# Tuning a minibinder against a DUF4032 protein

The target is a bacterial DUF4032 domain-containing protein.

Target sequence: MDGKGSPKFSLDPKSVFQNSALYREFLLEREEILKHKWHLSEQAGHDVGFEKGLLDWIVKHRAAWRASREKDIAKEKGVG

Starting binder: QEEEAEEEIEELLKATGGSTTKKELKLIERAKKLWAQITALLEAVEKHPPEDEEEYEKLAQKVEKKMVAMYSLIVKLAEELKSS

Predicted starting complex, target first:
């Protein structure tokens, strides 16, 4: 009776990470930051680097993106 | 050659109207380190998955702690840049 967990389960390393809401939200934003850096680099004709990509993302896009994410999360949880 | 990162940061400082401080630059450097560490850990797990459950749990906790720290740095940087 003492904390009988799951005695039979698949040890898939990716599944443990994927169950974390923080992990999912971080990976989503990471993808957006990477896409933004790629766009900046394409416009500049060279790799602009992580720092410029992150700072430009935060200054110009993050607030709107977070607002959109929060609205999407609310729809996922509470259409009712 | 290897000056592009420093020049790009300086240009971003100018684009923000010169209000970006050394504190904000240090936050950016911390974020760069955490980003690299998280990326390396995720790649290592994909190439060489931990052999037992205990190692996996320790690695997952380490990654999650770094993600929390990275997220906190992003939020803090956004607030600092907004207020300046």
């Amino acid at each position: 009776m003492d904390g009988k967990g799951s005695p039979k389960f698949s040890l898939d390393p990716k599944s443990v990470f994927q169950n974390s809401a923080l992990y999912r939200e971080f990976l989503l934003e990471r993808e957006e930051i990477l896409k933004h850096k790629w766009h900046l680099s394409e416009q500049a004709g060279h790799d602009v680097g992580f720092e410029k990509g992150l700072l430009d993302w935060i200054v110009k896009h993050r607030a709107a993106w977070r607002a959109s994410r929060e609205k999407d999360i609310a729809k996922e949880k509470g259409v009712g | 050659q290897e000056e592009e990162a420093e020049e790009e940061i300086e240009e971003l400082l100018k684009a923000t109207g010169g209000s970006t401080t050394k504190k904000e630059l240090k936050l950016i450097e911390r974020a760069k380190k955490l980003w690299a560490q998280i990326t390396a850990l995720l790649e290592a797990v994909e190439k060489h998955p931990p052999e037992d459950e205990e190692e996996y749990e320790k690695l997952a906790q380490k990654v999650e702690k770094k993600m929390v720290a990275m997220y906190s740095l992003i939020v803090k940087l956004a607030e600092e840049l907004k207020s300046s």

All structures and effects here are computed predictions, not measurements.

## The binder's helices and loop

The first mutant changes tryptophan 35 to phenylalanine and isoleucine 38 to serine in the binder's second helix. Trp35 rests against the target's Arg30, Ile33, Leu34 and Phe50, and Ile38 against its Phe26. Is predicted binding increased, decreased or unchanged relative to the baseline, the best design so far?

Prediction: Decreased, with no reliable placement on the target. Both substitutions remove nonpolar surface, probably weakening the packing.

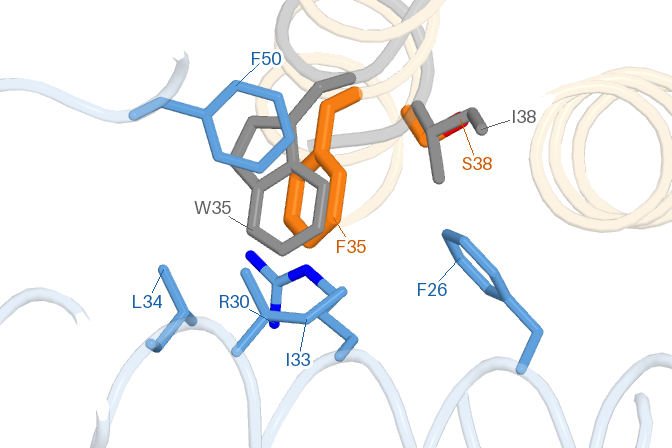
Tryptophan 35 to phenylalanine and isoleucine 38 to serine, with old side chains gray, new ones orange, and target residues including Phe26 and Phe50 blue. Throughout, dashed lines are the polar contacts of just the one model drawn; the discussion ignores those that don't recur across predictions.

In the third helix, Glu53 has no steady partner, while Tyr56 touches the target's Phe17. Do glutamate 53 to tryptophan and tyrosine 56 to leucine improve modelled binding?

Prediction: No, it declines, and the pose is uncertain. Leucine may poorly replace a ring-to-ring contact.

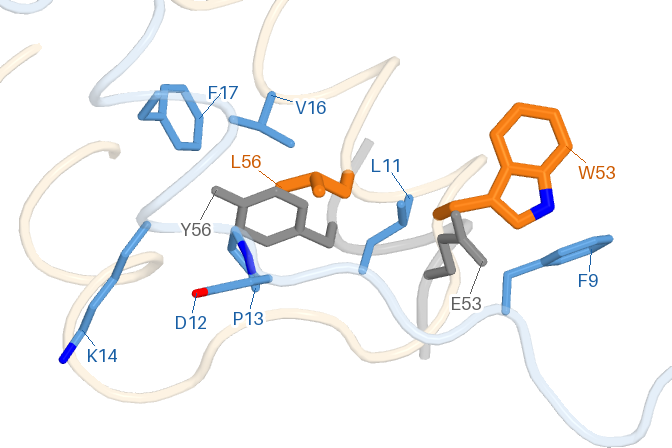
Glutamate 53 to tryptophan and tyrosine 56 to leucine, near target Phe9 and Phe17.

Leu12, in the first helix, meets the target's Leu55. With leucine 12 to phenylalanine and tyrosine 56 to methionine, again beside target Phe17, does the binder gain or lose predicted affinity?

Prediction: It loses affinity and finds no clear pose. The missing ring at 56 is again a suspect.

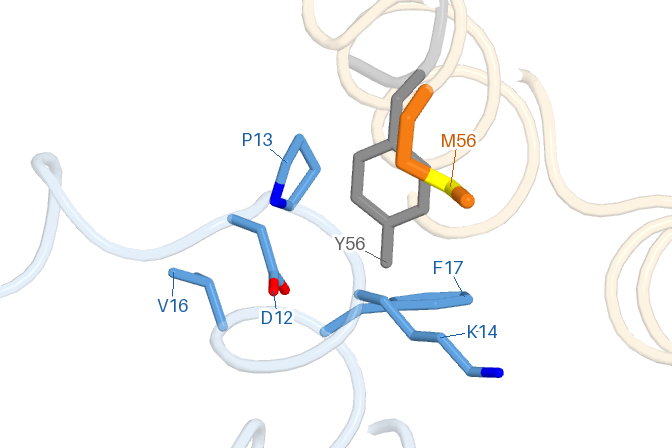
Tyrosine 56 to methionine, near target Val16 and Phe17.

First-helix Glu8 grazes the target's His46, Val48 and Lys52, and second-helix Val45 grazes its Phe17. Is modelled binding better or worse after glutamate 8 to methionine and valine 45 to alanine?

Prediction: Much worse, with no dependable pose. Such faint contacts do not explain the drop.

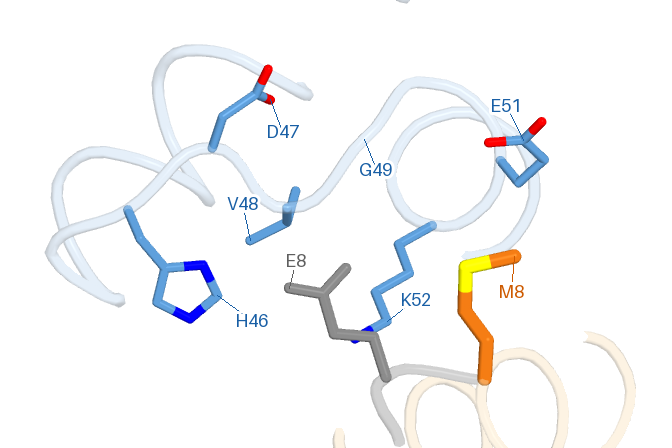
Glutamate 8 to methionine, near target His46, Val48 and Lys52.

Would you regret ordering leucine 12 to methionine with isoleucine 74 to valine, judging by predicted binding? Leu12 touches the target's Leu55, and third-helix Ile74 its Ile58 and Arg62.

Prediction: Probably; binding gets far worse, and docking is uncertain. Valine may be too short to reach those partners.

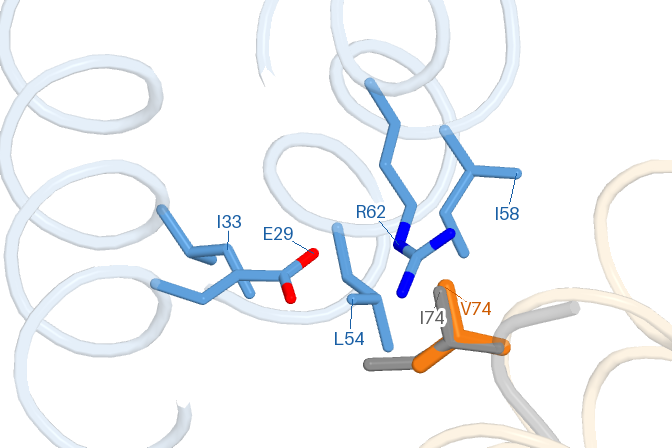
Isoleucine 74 to valine, near target Ile58 and Arg62.

Glu8 only brushes the target, and Pro49, in the loop before the third helix, makes no lasting contact. How would you classify the predicted effect of glutamate 8 to alanine plus proline 49 to leucine?

Prediction: Binding decreases, without a trustworthy pose. Losing proline's rigidity could loosen the loop.

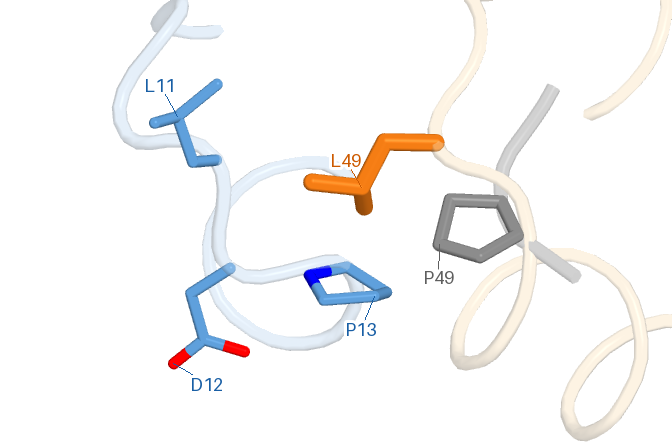
Proline 49 to leucine, near target Leu11 and Pro13.

On the second helix, Ile28 lies against the target's Glu51 and Leu55, and Thr39 hydrogen-bonds to its Arg30. Do isoleucine 28 to tyrosine and threonine 39 to serine improve on the baseline's computed binding?

Prediction: No, it declines, and placement is unreliable. Tyrosine's hydroxyl may be costly to bury here.

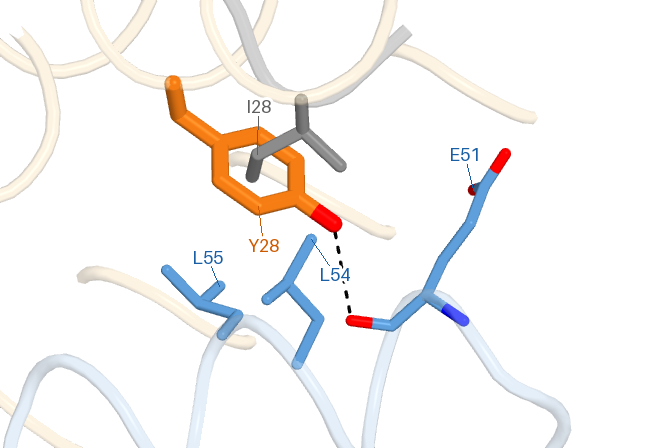
Isoleucine 28 to tyrosine, near target Glu51, Leu54 and Leu55.

Tyr56 touches the target's Phe17, and Leu77, further along the third helix, its Ile58. Do tyrosine 56 to leucine and leucine 77 to valine gain or lose predicted affinity?

Prediction: They lose affinity, leaving the pose unresolved. Every mutant lacking Tyr56 has fared worse, suggesting its ring matters, though it never changes alone.

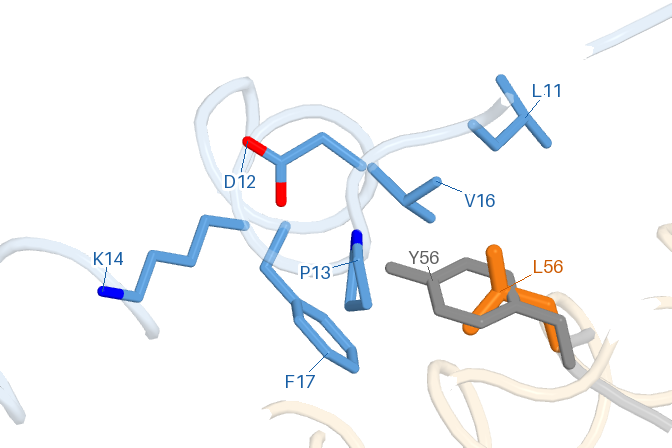
Tyrosine 56 to leucine, near target Leu11 and Phe17.

Glu8 skims the target near Lys52, while its first-helix neighbor Glu11 has no steady partner. Should binding be better or worse after glutamate 8 to asparagine and glutamate 11 to leucine?

Prediction: Worse, apparently, with no settled pose. The contacts offer little explanation, and the baseline remains the starting binder.

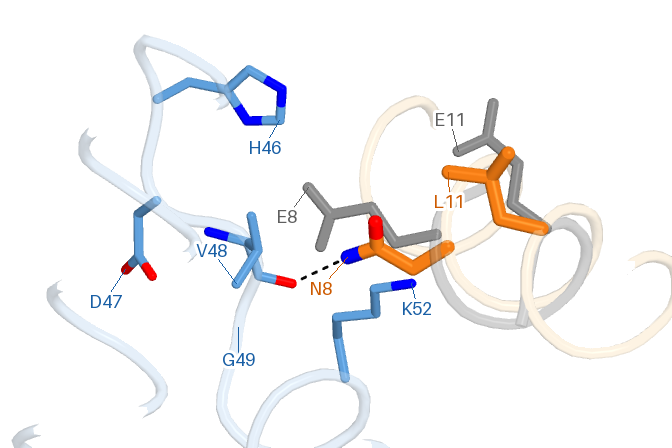
Glutamate 8 to asparagine and glutamate 11 to leucine, near target His46 and Lys52.

## Around the target's Leu55 and Phe17

Ile28 contacts the target's Glu51 and Leu55, while second-helix Leu42 brushes its Tyr23 and Leu27. Would the predictions make you regret ordering isoleucine 28 to phenylalanine with leucine 42 to isoleucine?

Prediction: No, binding improves greatly, and both substitutions enter the baseline. Phe28 adds the target's Leu54 to its partners, and Ile42 settles against Tyr23 and Phe26. The pose shifts: binder Tyr71 now touches target Arg62 and hydrogen-bonds to target Glu29, while binder Thr39 loses its bond and Lys32 leaves target Phe50. Fuller nonpolar packing probably helps, with phenylalanine supplying a ring without tyrosine's hydroxyl, but neither substitution can be credited alone.

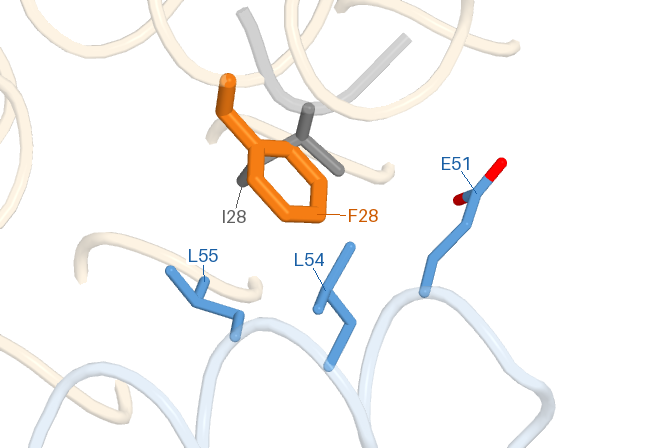
Isoleucine 28 to phenylalanine, near target Glu51, Leu54 and Leu55.

First-helix Leu13 now touches the target's Leu55, and third-helix Ala60 its Phe17. Do leucine 13 to methionine and alanine 60 to glutamine increase, decrease or preserve predicted binding?

Prediction: They increase it, and both are kept. Each retains its contact, and Gln60 adds a hydrogen bond to target Asn19. Binder Tyr56 trades target Val16 for Phe9 and Phe17, hydrogen-bonding to Phe17's backbone. A firmer hold on this target loop plausibly explains the gain.

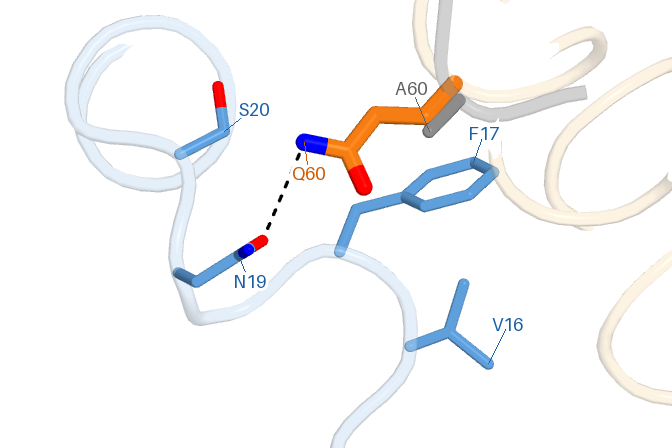
Alanine 60 to glutamine, near target Phe17 and Asn19.

## Around the target's Phe26 and Arg62

Gln60 meets the target's Phe17 and Asn19, and Ile74 its Ile58 and Arg62. Is modelled binding improved by glutamine 60 to lysine with isoleucine 74 to methionine?

Prediction: No, it is on a par, so the baseline stays. Lys60 touches target Phe17 and Ser20 but forms no bond to Asn19. Met74 keeps isoleucine's partners, while binder Tyr71 loses its hydrogen bond. Both long side chains seem able to preserve the packing.

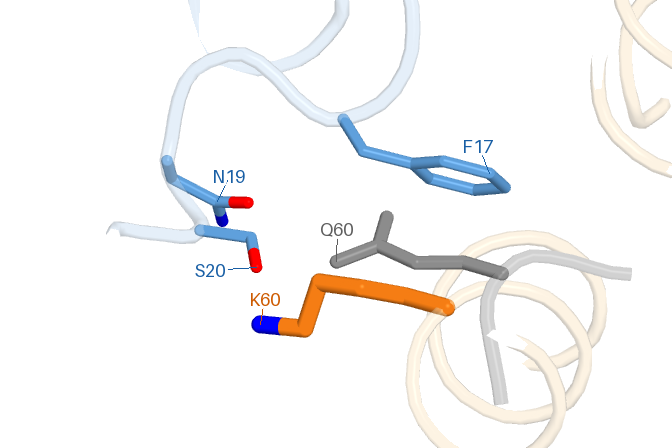
Glutamine 60 to lysine, near target Phe17, Asn19 and Ser20.

Glu53 now touches the target's Phe9. Third-helix Tyr71 contacts its Leu22 and Arg62 and hydrogen-bonds to its Glu29. Do glutamate 53 to lysine and tyrosine 71 to tryptophan gain or lose predicted affinity?

Prediction: Neither; affinity is about unchanged, and the baseline stands. Lys53 still touches Phe9, suggesting that charge matters little there. Trp71 lies against target Phe26, Glu29 and Arg62, perhaps offsetting the lost bond and Leu22 contact.

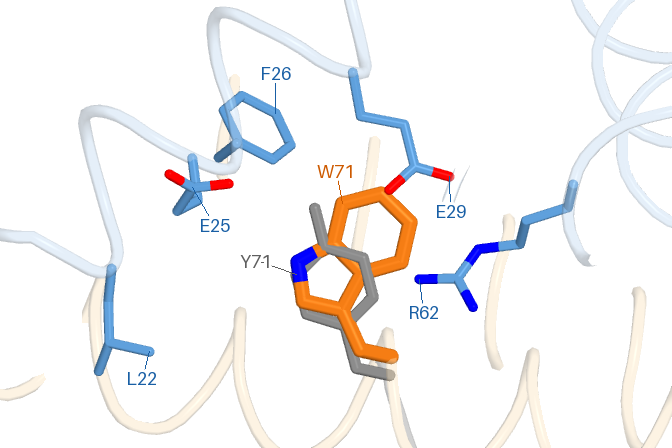
Tyrosine 71 to tryptophan, near target Phe26, Glu29 and Arg62.

Leu12 now rests on the target's Lys52, and Ile42 on its Tyr23 and Phe26. Should binding be better or worse after leucine 12 to glutamine and isoleucine 42 to tryptophan?

Prediction: Worse. Gln12 adds target Leu55, and Trp42 reaches Val16, Leu27 and Arg30 and hydrogen-bonds to Tyr23. However, Trp42 misses Phe26, and binder Val45 loses target Phe17. The bulky ring may disturb close packing despite its extra contacts.

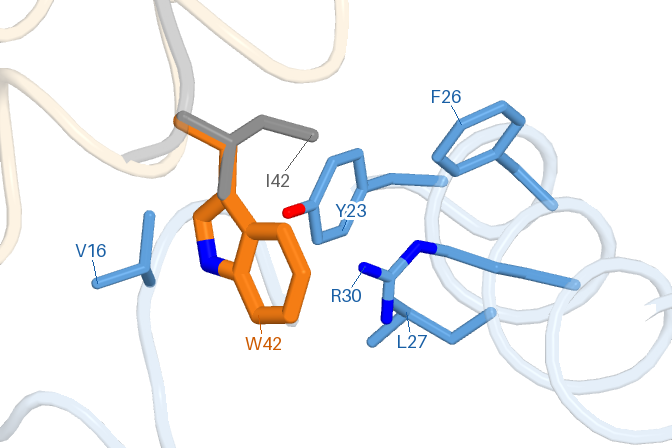
Isoleucine 42 to tryptophan, near target Tyr23, Phe26 and Arg30.

Val45 sits against the target's Val16 and Phe17, and Ile74 against its Ile58 and Arg62. Is valine 45 to threonine with isoleucine 74 to lysine an order to regret, going by predicted binding?

Prediction: Probably; binding gets far worse, with no credible pose. Both put polar groups into nonpolar contacts, and Lys74 may repel the target's Arg62.

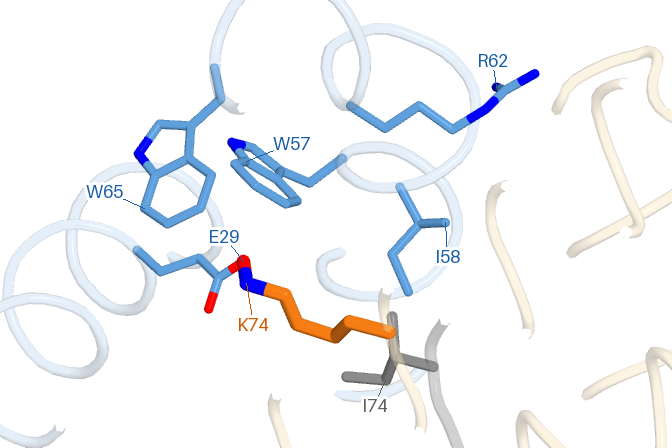
Isoleucine 74 to lysine, near target Ile58 and Arg62.

## Around the target's Glu51 and Leu22

Phe28 covers the target's Glu51, Leu54, Leu55 and Ile58. Third-helix Glu64 touches its Leu22 and hydrogen-bonds to its Ser20. Is predicted binding increased, decreased or unchanged by phenylalanine 28 to histidine and glutamate 64 to histidine?

Prediction: Sharply decreased, and the pose is uncertain. Like tyrosine, histidine may be too polar for the patch facing 28, and the Ser20 bond may also be missed.

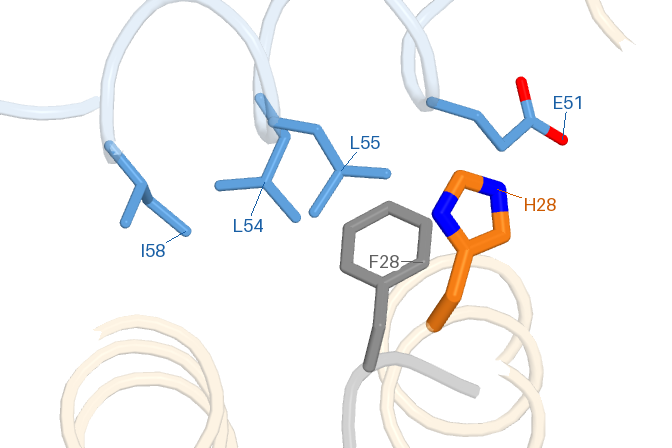
Phenylalanine 28 to histidine, near target Leu54, Leu55 and Ile58.

Second-helix Lys32 forms a salt bridge with the target's Glu51, and Ile74 contacts its Ile58 and Arg62. Do lysine 32 to histidine and isoleucine 74 to methionine improve computed binding?

Prediction: Yes, and both join the baseline. His32 gives up the salt bridge but nestles against target Phe50, Glu51 and Leu54. Met74 keeps the same partners. Binder Ile42 gains target Phe17 and Leu81 gains Val59, while Tyr71 loses its hydrogen bond. Since Met74 appeared earlier in a neutral mutant, His32's packing is the likelier cause, though it is not tested alone.

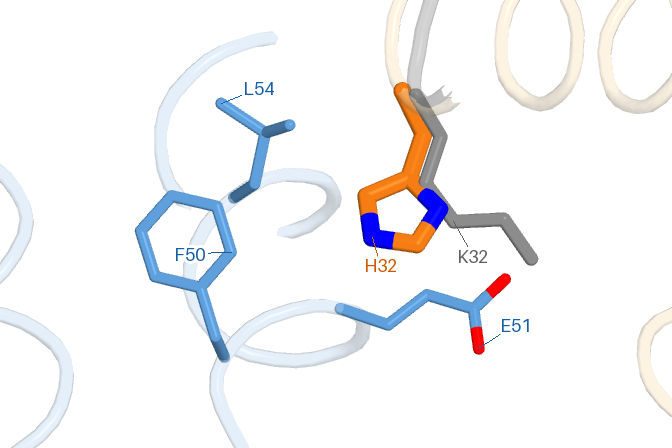
Lysine 32 to histidine, near target Phe50, Glu51 and Leu54.

Tyr71 touches the target's Leu22 and Arg62, and third-helix Val75 grazes that arginine. Do tyrosine 71 to phenylalanine and valine 75 to aspartate gain or lose predicted affinity?

Prediction: They lose affinity. Asp75 forms salt bridges with target Arg62 and Arg66, while Phe71 keeps Leu22 and trades Arg62 for Phe26. The bridges may not repay the cost of stripping water from the charges, or the lost packing on Arg62.

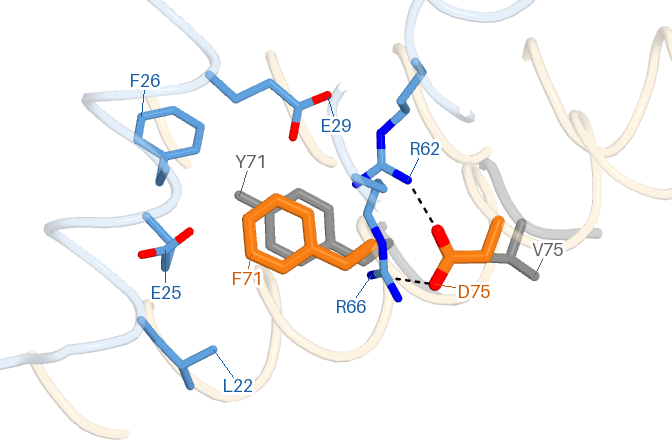
Tyrosine 71 to phenylalanine and valine 75 to aspartate, near target Leu22, Arg62 and Arg66.

Trp35 spans the target's Phe26, Arg30, Ile33 and Phe50, and Gln60 rests on its Phe17. Is modelled binding better or worse after tryptophan 35 to phenylalanine and glutamine 60 to arginine?

Prediction: Much worse. The pose shifts, leaving Phe35 on target Leu27 and Arg30 and Arg60 without a steady partner. The binder's first helix gains contacts, but Tyr56 loses its hold on target Phe17. Both Phe35 mutants fare worse, suggesting that this site needs tryptophan's larger ring.

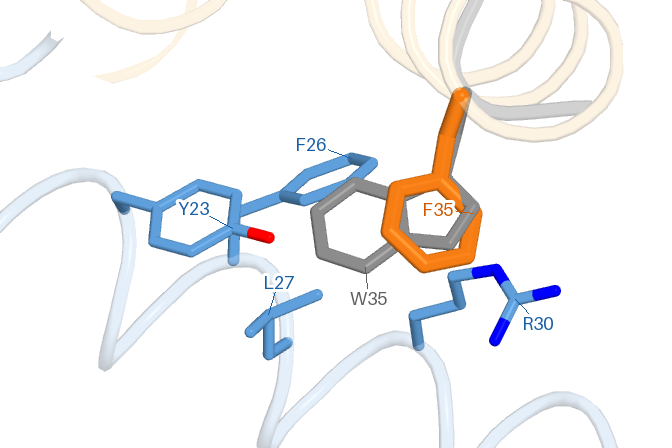
Tryptophan 35 to phenylalanine, near target Leu27 and Arg30, with the old binder laid onto the new pose.

## What this target wants

The best design carries Met13, Phe28, His32, Ile42, Gln60 and Met74. It has a confidently modelled interface and is predicted to bind far better than the start.

Final binder: QEEEAEEEIEELMKATGGSTTKKELKLFERAHKLWAQITALIEAVEKHPPEDEEEYEKLQQKVEKKMVAMYSLMVKLAEELKSS

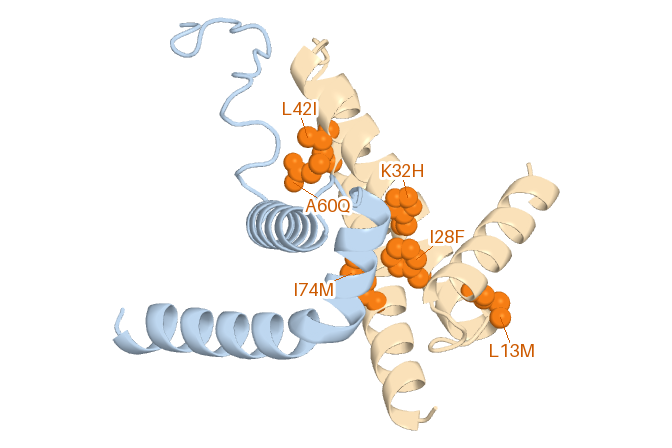
The whole final complex, target pale blue and binder pale orange, with side chains that differ from the start as orange spheres.

The predictions favor broad, mostly nonpolar packing by the binder's second and third helices. They favor phenylalanine at 28 against the target's Leu54, Leu55 and Ile58, histidine at 32 beside its Phe50, and tryptophan at 35 reaching from Phe26 to Phe50. Binder Ile38, Ile42, Met67 and Met70 surround target Phe26.

Around target Phe17, they favor valine at binder position 45, tyrosine at 56 for its ring and backbone hydrogen bond, and glutamine or lysine at 60. Against target Arg62, tyrosine or tryptophan suits 71, and methionine or isoleucine suits 74.

Because substitutions come in pairs, the cautions are inferences. The predictions disfavor polar rings at 28, a smaller ring at 35, great bulk at 42, losing the ring at 56, arginine at 60, and short or charged side chains at 74. They also suggest that new salt bridges are a poor trade for close packing.